# Building a better minibinder for the flagellar chaperone FlgN, step by step

Target, the flagellar export chaperone FlgN from Aminiphilus: MVEKLVPLLEQQAQTLLELWNVVVQQREALREERLSSLQDLMKKAQALSSRARALEAAREKETNSLAGILGCAPVLSEFVPRLAEAEAGRLRSAGDGLCKAVLKLKSEMQILSRLVEQSTMLGELLIGEWRRLEGSFGTPTGGFDFRG

Starting binder, a 93-residue minibinder: NLYDLGKMTNELADGYFKINMQLIEIVMKKEGEDEEDEDDSEELRALKRELRILKYLLRLLKSDKEEDSEEKRQIIRDLEEEIKKVEEEIARQ

Here is the predicted structure of the unmutated complex.
């Protein structure tokens, strides 16, 4: 009864772990200013994000199908007591794997988001500081007066 | 709880899309593609910036001929729809 749902959960977990790995590489590329690496990683990440959404749609469909077969709400706590021990074990293990992948990705995304915000904020602060100084000199922005 | 995990998965995908837009902006600035009109309102500048970022990503995806999948085609369609929405909002300004 879980032969379709368990592989979907496992594929979701794998896709999120692949995305987690890309996020780590994006963080490293950003810190090292490897722009071509960032471009390649952003394309890969968009593909993985799209796959994650497709897998979630399929998982939701199969979860609802199993709930209909078992005559219960479409939640793990209702499925486990209605399944054979081996099936319940596999379903629980796949769910735990997905949970771990979600938490790993969430944590790394928070780190990347902070780094991106810090990089943007520092650039704006430097531009703002240049404008205050240039107000004293009357020189507009542009040309070789800026860093970067 | 599978329902909560599914919701979190979608939220992570949405959040990551937003982070990627910010990353694209950083790349564009380092490549010298950061032109804004000081006479535009803050709202109009934000819309024009979003449009530039979306068009940059679209060109990046379309220029990569090595990968052609239904996933890539769907991403391109979604981007084209979002670009149209932003262009319409700019026209209303």
């Amino acid at each position: 009864m879980v032969e379709k749902l368990v592989p979907l959960l496992e594929q979701q977990a794998q896709t999120l772990l692949e995305l987690w790995n890309v996020v780590v590489q994006q963080r490293e590329a950003l810190r090292e200013e490897r722009l071509s690496s960032l471009q390649d990683l952003m394309k890969k990440a968009q593909a993985l994000s799209s796959r994650a959404r497709a897998l979630e749609a399929a998982r939701e469909k199969e979860t609802n199908s199993l709930a209909g077969i078992l005559g219960c709400a479409p939640v793990l706590s209702e499925f486990v007591p209605r399944l054979a021990e081996a099936e319940a074990g596999r379903l629980r293990s796949a769910g735990d794997g997905l949970c771990k992948a979600v938490l790993k990705l969430k944590s790394e995304m928070q780190i990347l988001s902070r780094l991106v915000e810090q990089s943007t904020m520092l650039g704006e602060l430097l531009i703002g500081e240049w404008r205050r100084l240039e107000g004293s000199f009357g020189t507009p922005t542009g040309g070789f007066d800026f860093r970067g | 709880n599978l329902y909560d995990l599914g919701k979190m998965t979608n939220e992570l995908a949405d959040g990551y899309f937003k982070i990627n837009m910010q990353l694209i902006e950083i790349v564009m600035k380092k490549e010298g593609e950061d032109e804004e009109d000081e006479d535009d309102s803050e709202e109009l500048r934000a819309l024009k910036r979003e449009l530039r970022i979306l068009k940059y990503l679209l060109r990046l995806l379309k220029s990569d001929k090595e990968e052609d999948s239904e996933e890539k085609r769907q991403i391109i369609r979604d981007l084209e729809e979002e670009i149209k929405k932003v262009e319409e909002e700019i026209a209303r300004q």

The target site is mostly helical. Leu16, Leu98, Val102, Leu105 and Met109 offer nonpolar surface, Gln26, Gln39 and Gln46 offer hydrogen-bonding groups, and Arg53, Lys43, Glu33 and Glu117 bring charge. Every structure and binding outcome below was computed by a predictive model; none was measured. The starting binder has no reliably predicted position on the target, so its contacts can't be listed.

## 1. Alanine 13 to valine, tyrosine 16 to glutamate, leucine 23 to lysine

All three residues sit on the binder's first helix. The substitutions enlarge a small side chain, swap an aromatic for an acid and replace a nonpolar residue with a base. What the old residues touch is unclear.

The triple variant is predicted to bind the target worse, so the starting binder stays. The new placement is unreliable too, so contacts can't explain the drop. New charge at 16 and 23 may be part of it.

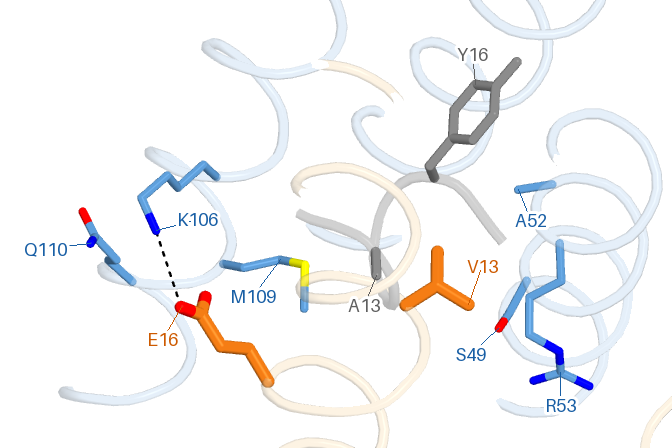
Close-up of tyrosine 16 to glutamate and alanine 13 to valine, old side chains gray, new ones orange, with target residues including Ala52, Arg53 and Met109 in blue; the old binder is laid onto the new pose. These views use one predicted model apiece and draw its polar contacts as dashes; a bond that most other predictions lack is treated as absent in the text.

## 2. Phenylalanine 17 to tyrosine

Still on helix 1, this substitution keeps the aromatic ring and adds a hydroxyl. Phe17 has no dependable contacts to compare.

Status of phenylalanine 17 to tyrosine: predicted affinity retained from the best design so far, which is not replaced. Tyr17 shows no lasting contact with the target, which fits a small change with little effect.

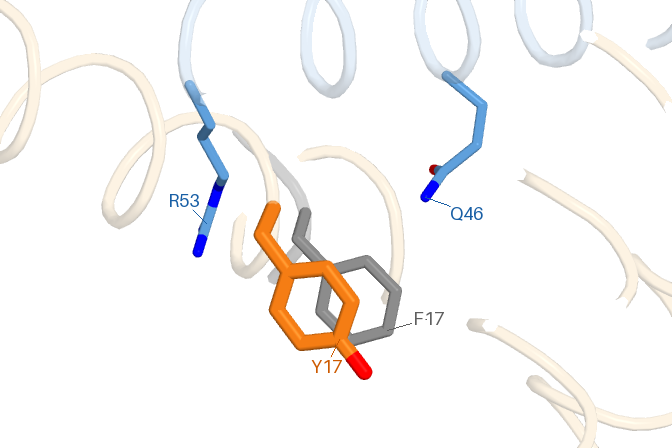
Close-up of phenylalanine 17 to tyrosine, with target residues Gln46 and Arg53.

## 3. Isoleucine 19 to glycine, leucine 60 to histidine, glutamate 71 to leucine

These lie on helices 1, 2 and 3. Two nonpolar side chains are removed or made polar, while an acid becomes nonpolar. The old contacts remain unresolved.

For predicted binding to the target, this set is harmful, and the starting binder stays. No trustworthy pose emerges. Losing nonpolar surface at 19 and 60 is a plausible cause, but the three changes can't be separated.

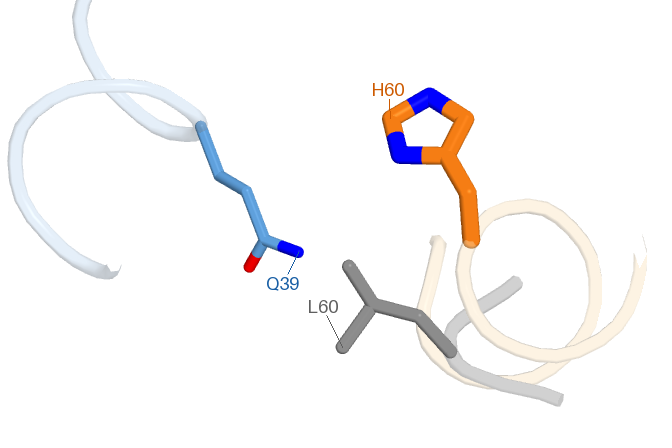
Close-up of leucine 60 to histidine, with target residue Gln39 and the old binder laid onto the new pose.

## 4. Methionine 8 to leucine, isoleucine 19 to phenylalanine, leucine 60 to lysine

Position 8 stays nonpolar, 19 gains a bulky ring, and 60 gains a positive charge. Again, the old residues have no dependable contacts.

If you make these three substitutions in this binder, predicted binding goes down; the starting binder stays. The contacts give no explanation. Lysine at 60 gives up nonpolar character, as histidine did, which may matter.

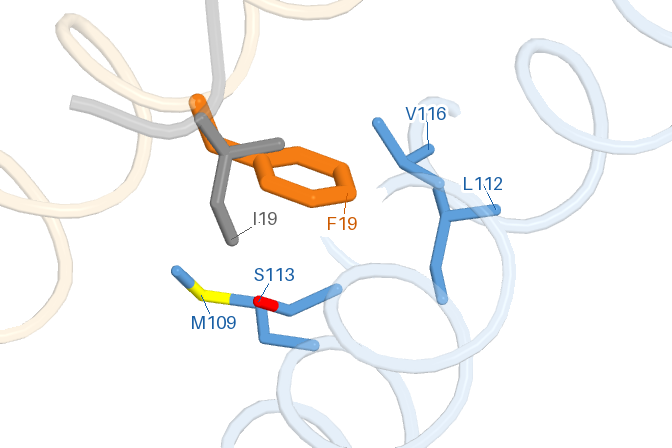
Close-up of isoleucine 19 to phenylalanine, with target residues Met109, Leu112, Ser113 and Val116.

## 5. Alanine 13 to glutamate, aspartate 64 to lysine, glutamate 71 to threonine

Position 13 gains an acid, 64 (in a loop) reverses its charge, and 71 loses its charge. Their previous contacts are unknown.

Scored against the best design so far, the variant's predicted binding is judged equivalent, and nothing is carried forward. With no reliable pose, the contacts can't show whether the changes are harmless or offset one another.

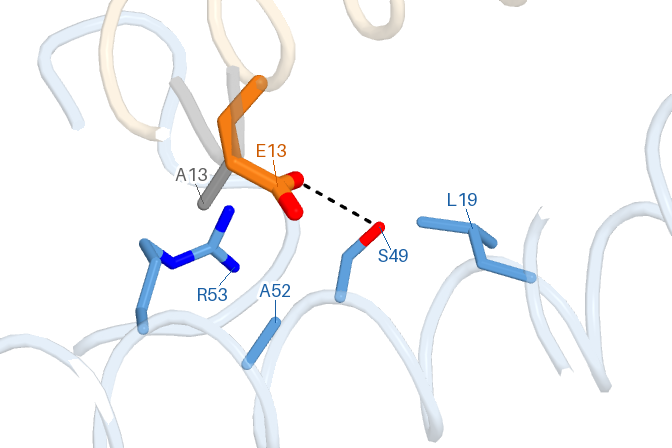
Close-up of alanine 13 to glutamate, with target residues Leu19, Ser49, Ala52 and Arg53.

## 6. Isoleucine 26 to serine

This single substitution on helix 1 replaces a branched nonpolar side chain with a small polar one. The contacts of Ile26 are not yet resolved.

The serine variant is predicted to bind the target worse, so isoleucine stays. The new pose is no clearer, but lost nonpolar bulk is the likely reason.

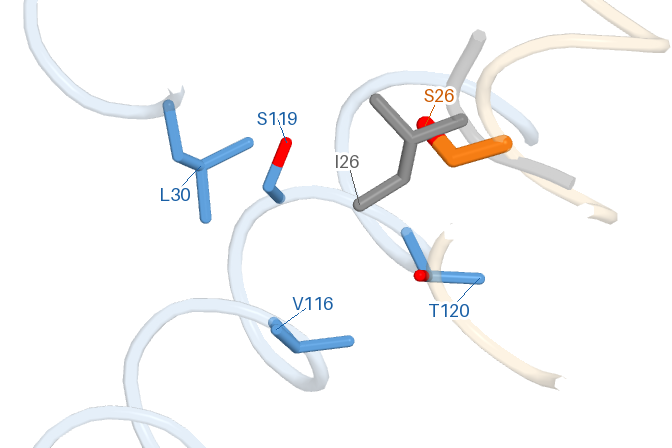
Close-up of isoleucine 26 to serine, with target residues Leu30, Val116, Ser119 and Thr120.

## 7. Threonine 9 to isoleucine

Near the start of helix 1, a polar side chain gives way to a larger, nonpolar one. Thr9 has no dependable contacts on record.

Status of threonine 9 to isoleucine: predicted affinity improved over the best design so far. Isoleucine 9 is carried forward. It now packs against the target's Leu16, Ala52, Leu98 and Val102, a nonpolar group that probably suits isoleucine better than threonine.

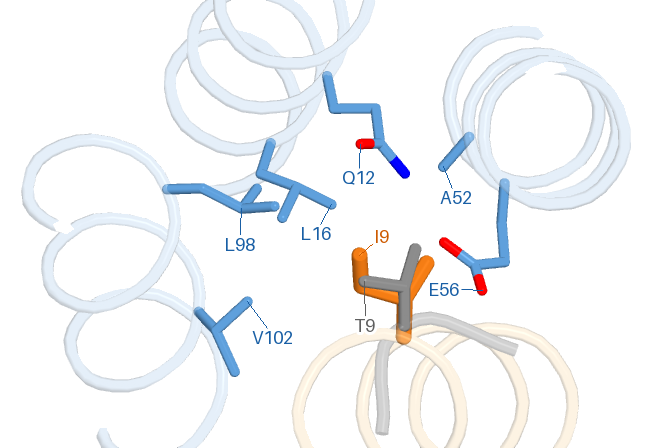
Close-up of threonine 9 to isoleucine, with target residues including Leu16, Ala52, Leu98 and Val102.

## 8. Glycine 6 to leucine, leucine 60 to tyrosine, glutamate 67 to isoleucine

With Ile9 in place, contacts can be read. Gly6 lightly meets the target's Glu56 and Arg59, Leu60 packs against Gln39 and Lys43, and Glu67, in a loop, has no lasting target contact.

For predicted binding to the target, this set is strongly harmful and is dropped. The dependable pose disappears. Added bulk at 6 or 60 may not fit, though the trio can't be untangled.

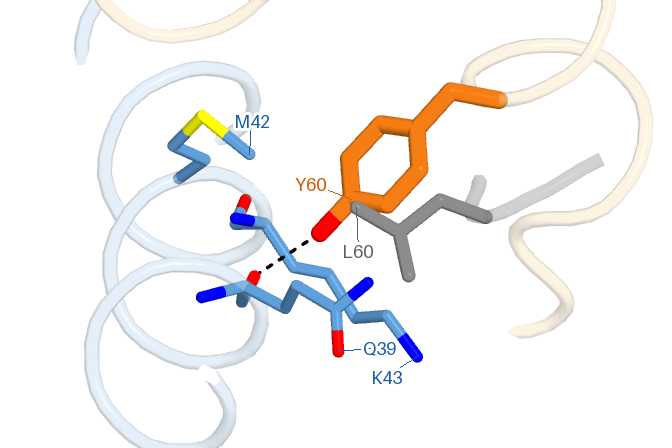
Close-up of leucine 60 to tyrosine, with target residues Gln39, Met42 and Lys43.

## 9. Tyrosine 16 to glutamine, asparagine 20 to aspartate, aspartate 78 to phenylalanine

Tyr16 packs against the target's Val23, Gln26 and Ala45 and hydrogen-bonds to Gln26. Asn20 packs on Met42 and hydrogen-bonds to Gln46. Asp78, on helix 3, has no lasting target contact.

If you make these three substitutions in this binder, predicted binding goes up by a large margin. All three are carried forward. Gln16 keeps the Gln26 hydrogen bond and packs on Leu19, Ala45 and Met109; Asp20 hydrogen-bonds to both Gln26 and Gln46 and still packs on Met42. Phe78 still lacks steady target contact. The pose also shifts, bringing Ala13 to Arg53, Ile19 to Met109 and Leu23 to Gln26, while Val27 leaves Gln39. Polar side chains probably suit the glutamines here, but the gain belongs to the set.

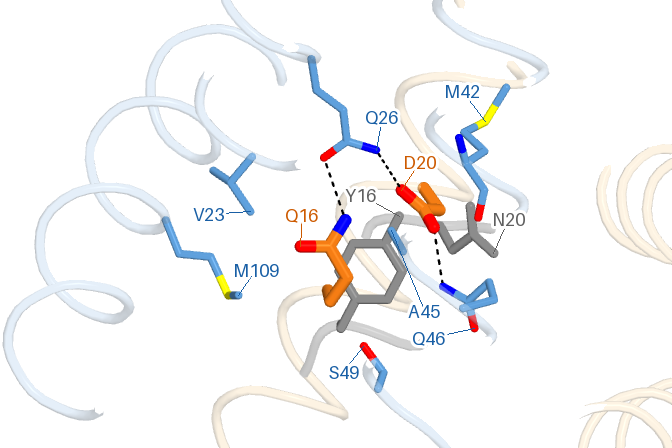
Close-up of tyrosine 16 to glutamine and asparagine 20 to aspartate, with target residues including Gln26, Met42, Gln46 and Met109.

## 10. Alanine 13 to aspartate, aspartate 14 to leucine, alanine 46 to leucine

Ala13 packs on the target's Arg53, and Asp14 forms a salt bridge with that same arginine. Ala46, on helix 2, only grazes Glu124 and Leu125.

Scored against the best design so far, the variant's predicted binding is judged much worse, and the set is discarded. No dependable pose remains. Leucine at 14 cannot form the salt bridge to Arg53, a likely but unisolated cost.

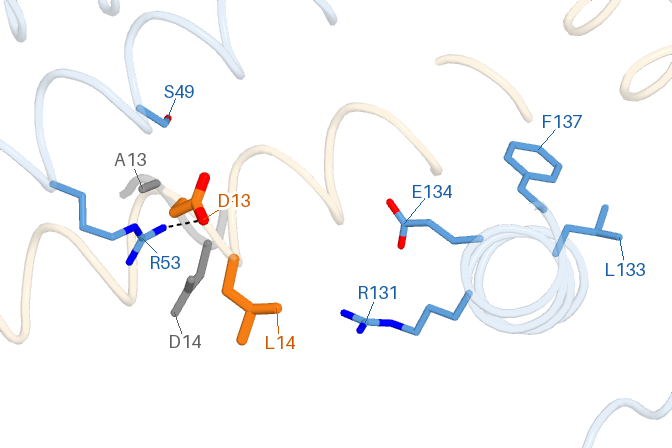
Close-up of aspartate 14 to leucine and alanine 13 to aspartate, with target residues including Arg53, Leu133 and Glu134.

## 11. Glutamate 50 to tyrosine

Glu50, on helix 2, makes slight contact with the target's Leu125 and Leu126.

The tyrosine variant is predicted to bind the target about as well, so glutamate stays. Tyr50 lightly meets Leu133 instead, and the binder's Ile53 now packs on Leu122. One marginal contact replacing another probably explains the small effect.

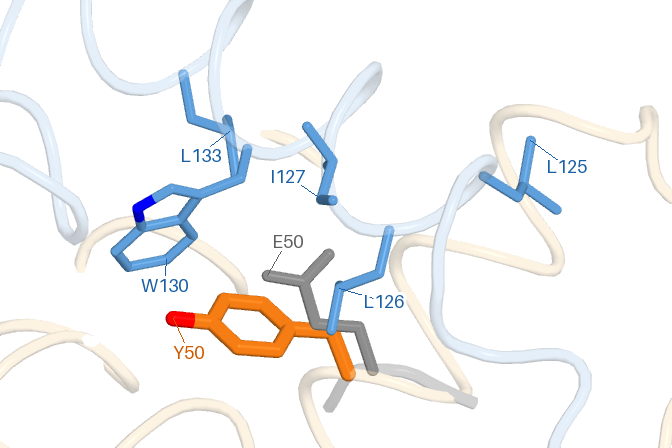
Close-up of glutamate 50 to tyrosine, with target residues including Leu125, Leu126, Trp130 and Leu133.

## 12. Leucine 12 to alanine, isoleucine 26 to arginine, glutamate 71 to leucine

Leu12 packs against the target's Leu105, Lys106 and Met109. Ile26 packs on Leu30, Ser119 and Thr120. Glu71 packs on Ser50 and Arg51, and its backbone hydrogen-bonds to Ser50.

Status of this triple substitution: predicted affinity strongly diminished versus the best design so far, which stays. Ala12 keeps only Met109. Arg26 keeps Leu30, and its side chain hydrogen-bonds to the backbone of Leu115. Leu71 moves to Trp130 and Leu133 as the pose shifts. Reduced nonpolar packing at 12 and 26 may contribute, but no single change can be blamed.

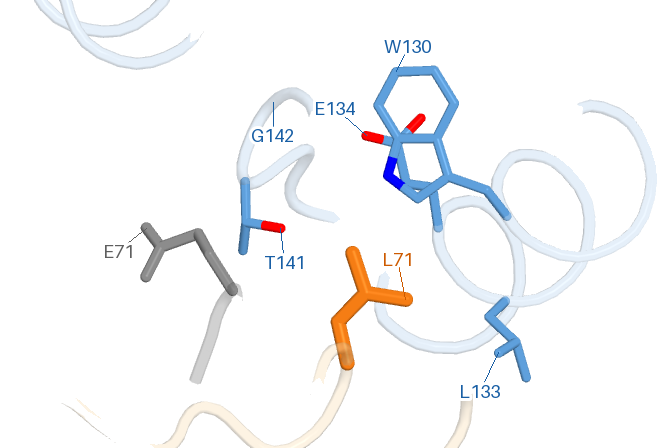
Close-up of glutamate 71 to leucine, with target residues including Trp130, Leu133 and Glu134 and the old binder laid onto the new pose.

## 13. Asparagine 10 to glutamine

Asn10, on helix 1, lightly touches the target's Arg53 and Glu56.

For predicted binding to the target, asparagine 10 to glutamine is inconsequential, and asparagine stays. Gln10 has the same two light contacts; it is longer but carries the same amide group.

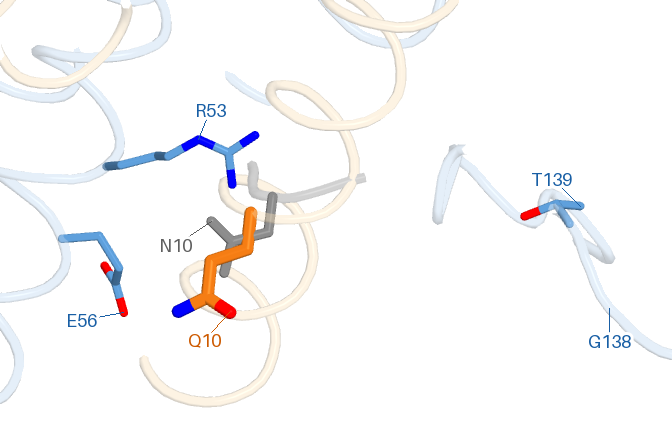
Close-up of asparagine 10 to glutamine, with target residues including Arg53 and Glu56.

## 14. Glycine 15 to glutamine, glutamine 22 to methionine, lysine 30 to arginine

All are on helix 1. Gly15 grazes the target's Met109. Gln22 packs on Val116, Thr120 and Leu122 and hydrogen-bonds to Thr120. Lys30 packs on Leu35 and forms a salt bridge with Glu33.

If you make these three substitutions in this binder, predicted binding stays put, and none is kept. Gln15 packs on Met109, Met22 packs on Val116 and Glu117 without the hydrogen bond, and Arg30 keeps the salt bridge. The pose shifts, and gains and losses may cancel.

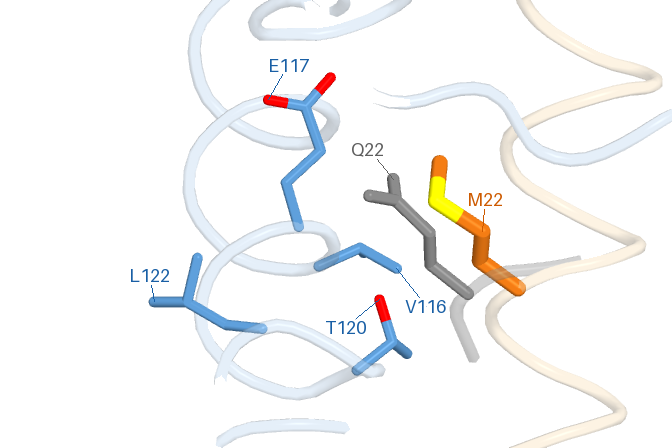
Close-up of glutamine 22 to methionine, with target residues Val116, Glu117, Thr120 and Leu122.

## 15. Asparagine 10 to aspartate

Asn10 still only brushes the target's Arg53 and Glu56. This substitution adds a negative charge.

Scored against the best design so far, the variant's predicted binding is judged equivalent, so asparagine stays. Asp10 has the same light contacts; with a base and an acid both nearby, the new charge may bring little net benefit.

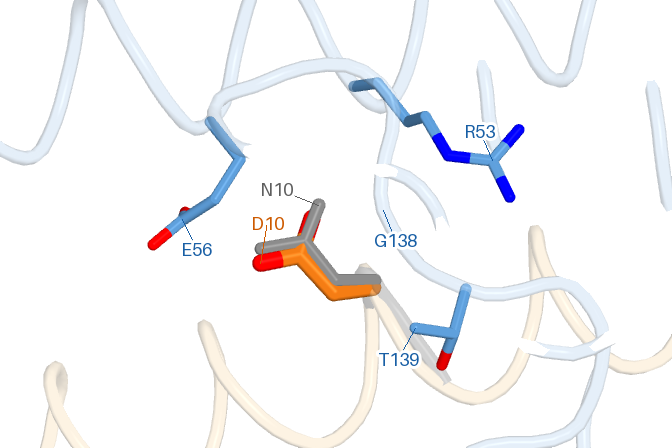
Close-up of asparagine 10 to aspartate, with target residues including Arg53 and Glu56.

## The overall best

The best design is the one from step 9, carrying Ile9, Gln16, Asp20 and Phe78. It is predicted to bind far better than the start, with a confidently modelled interface.

Final binder: NLYDLGKMINELADGQFKIDMQLIEIVMKKEGEDEEDEDDSEELRALKRELRILKYLLRLLKSDKEEDSEEKRQIIRFLEEEIKKVEEEIARQ

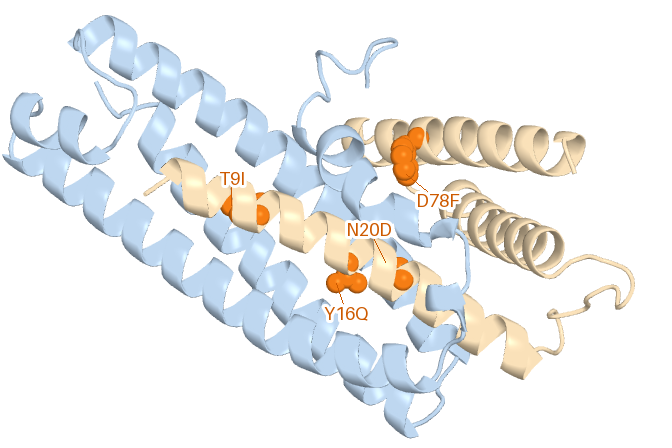
The whole final complex, target pale blue and binder pale orange, with the side chains that differ from the start as orange spheres.

## What FlgN wants from a binder

The predictions favor a first helix that carries most of the interface. Its nonpolar side chains, Leu5, Ile9, Leu12, Ile19, Leu23 and Ile26, pack against the target. Ile9 has the clearest support, since it was changed alone. Position 26 also favors a nonpolar residue: serine alone did worse, and arginine was part of a losing set.

Between those residues, polar groups should match their partners: Gln16 and Asp20 near the target's Gln26 and Gln46, Asp14 facing Arg53, Lys18 facing Glu117, and a base at 30 facing Glu33. The benefit of Gln16 and Asp20 was never separated from that of Phe78.

On helix 2, keep Leu60: histidine, lysine and tyrosine all appeared in losing sets, though never alone. Be equally wary of glycine or phenylalanine at 19 and leucine at 71, with the same doubt. Positions 10, 17 and 50 look tolerant of the single substitutions tried, so they offer little leverage.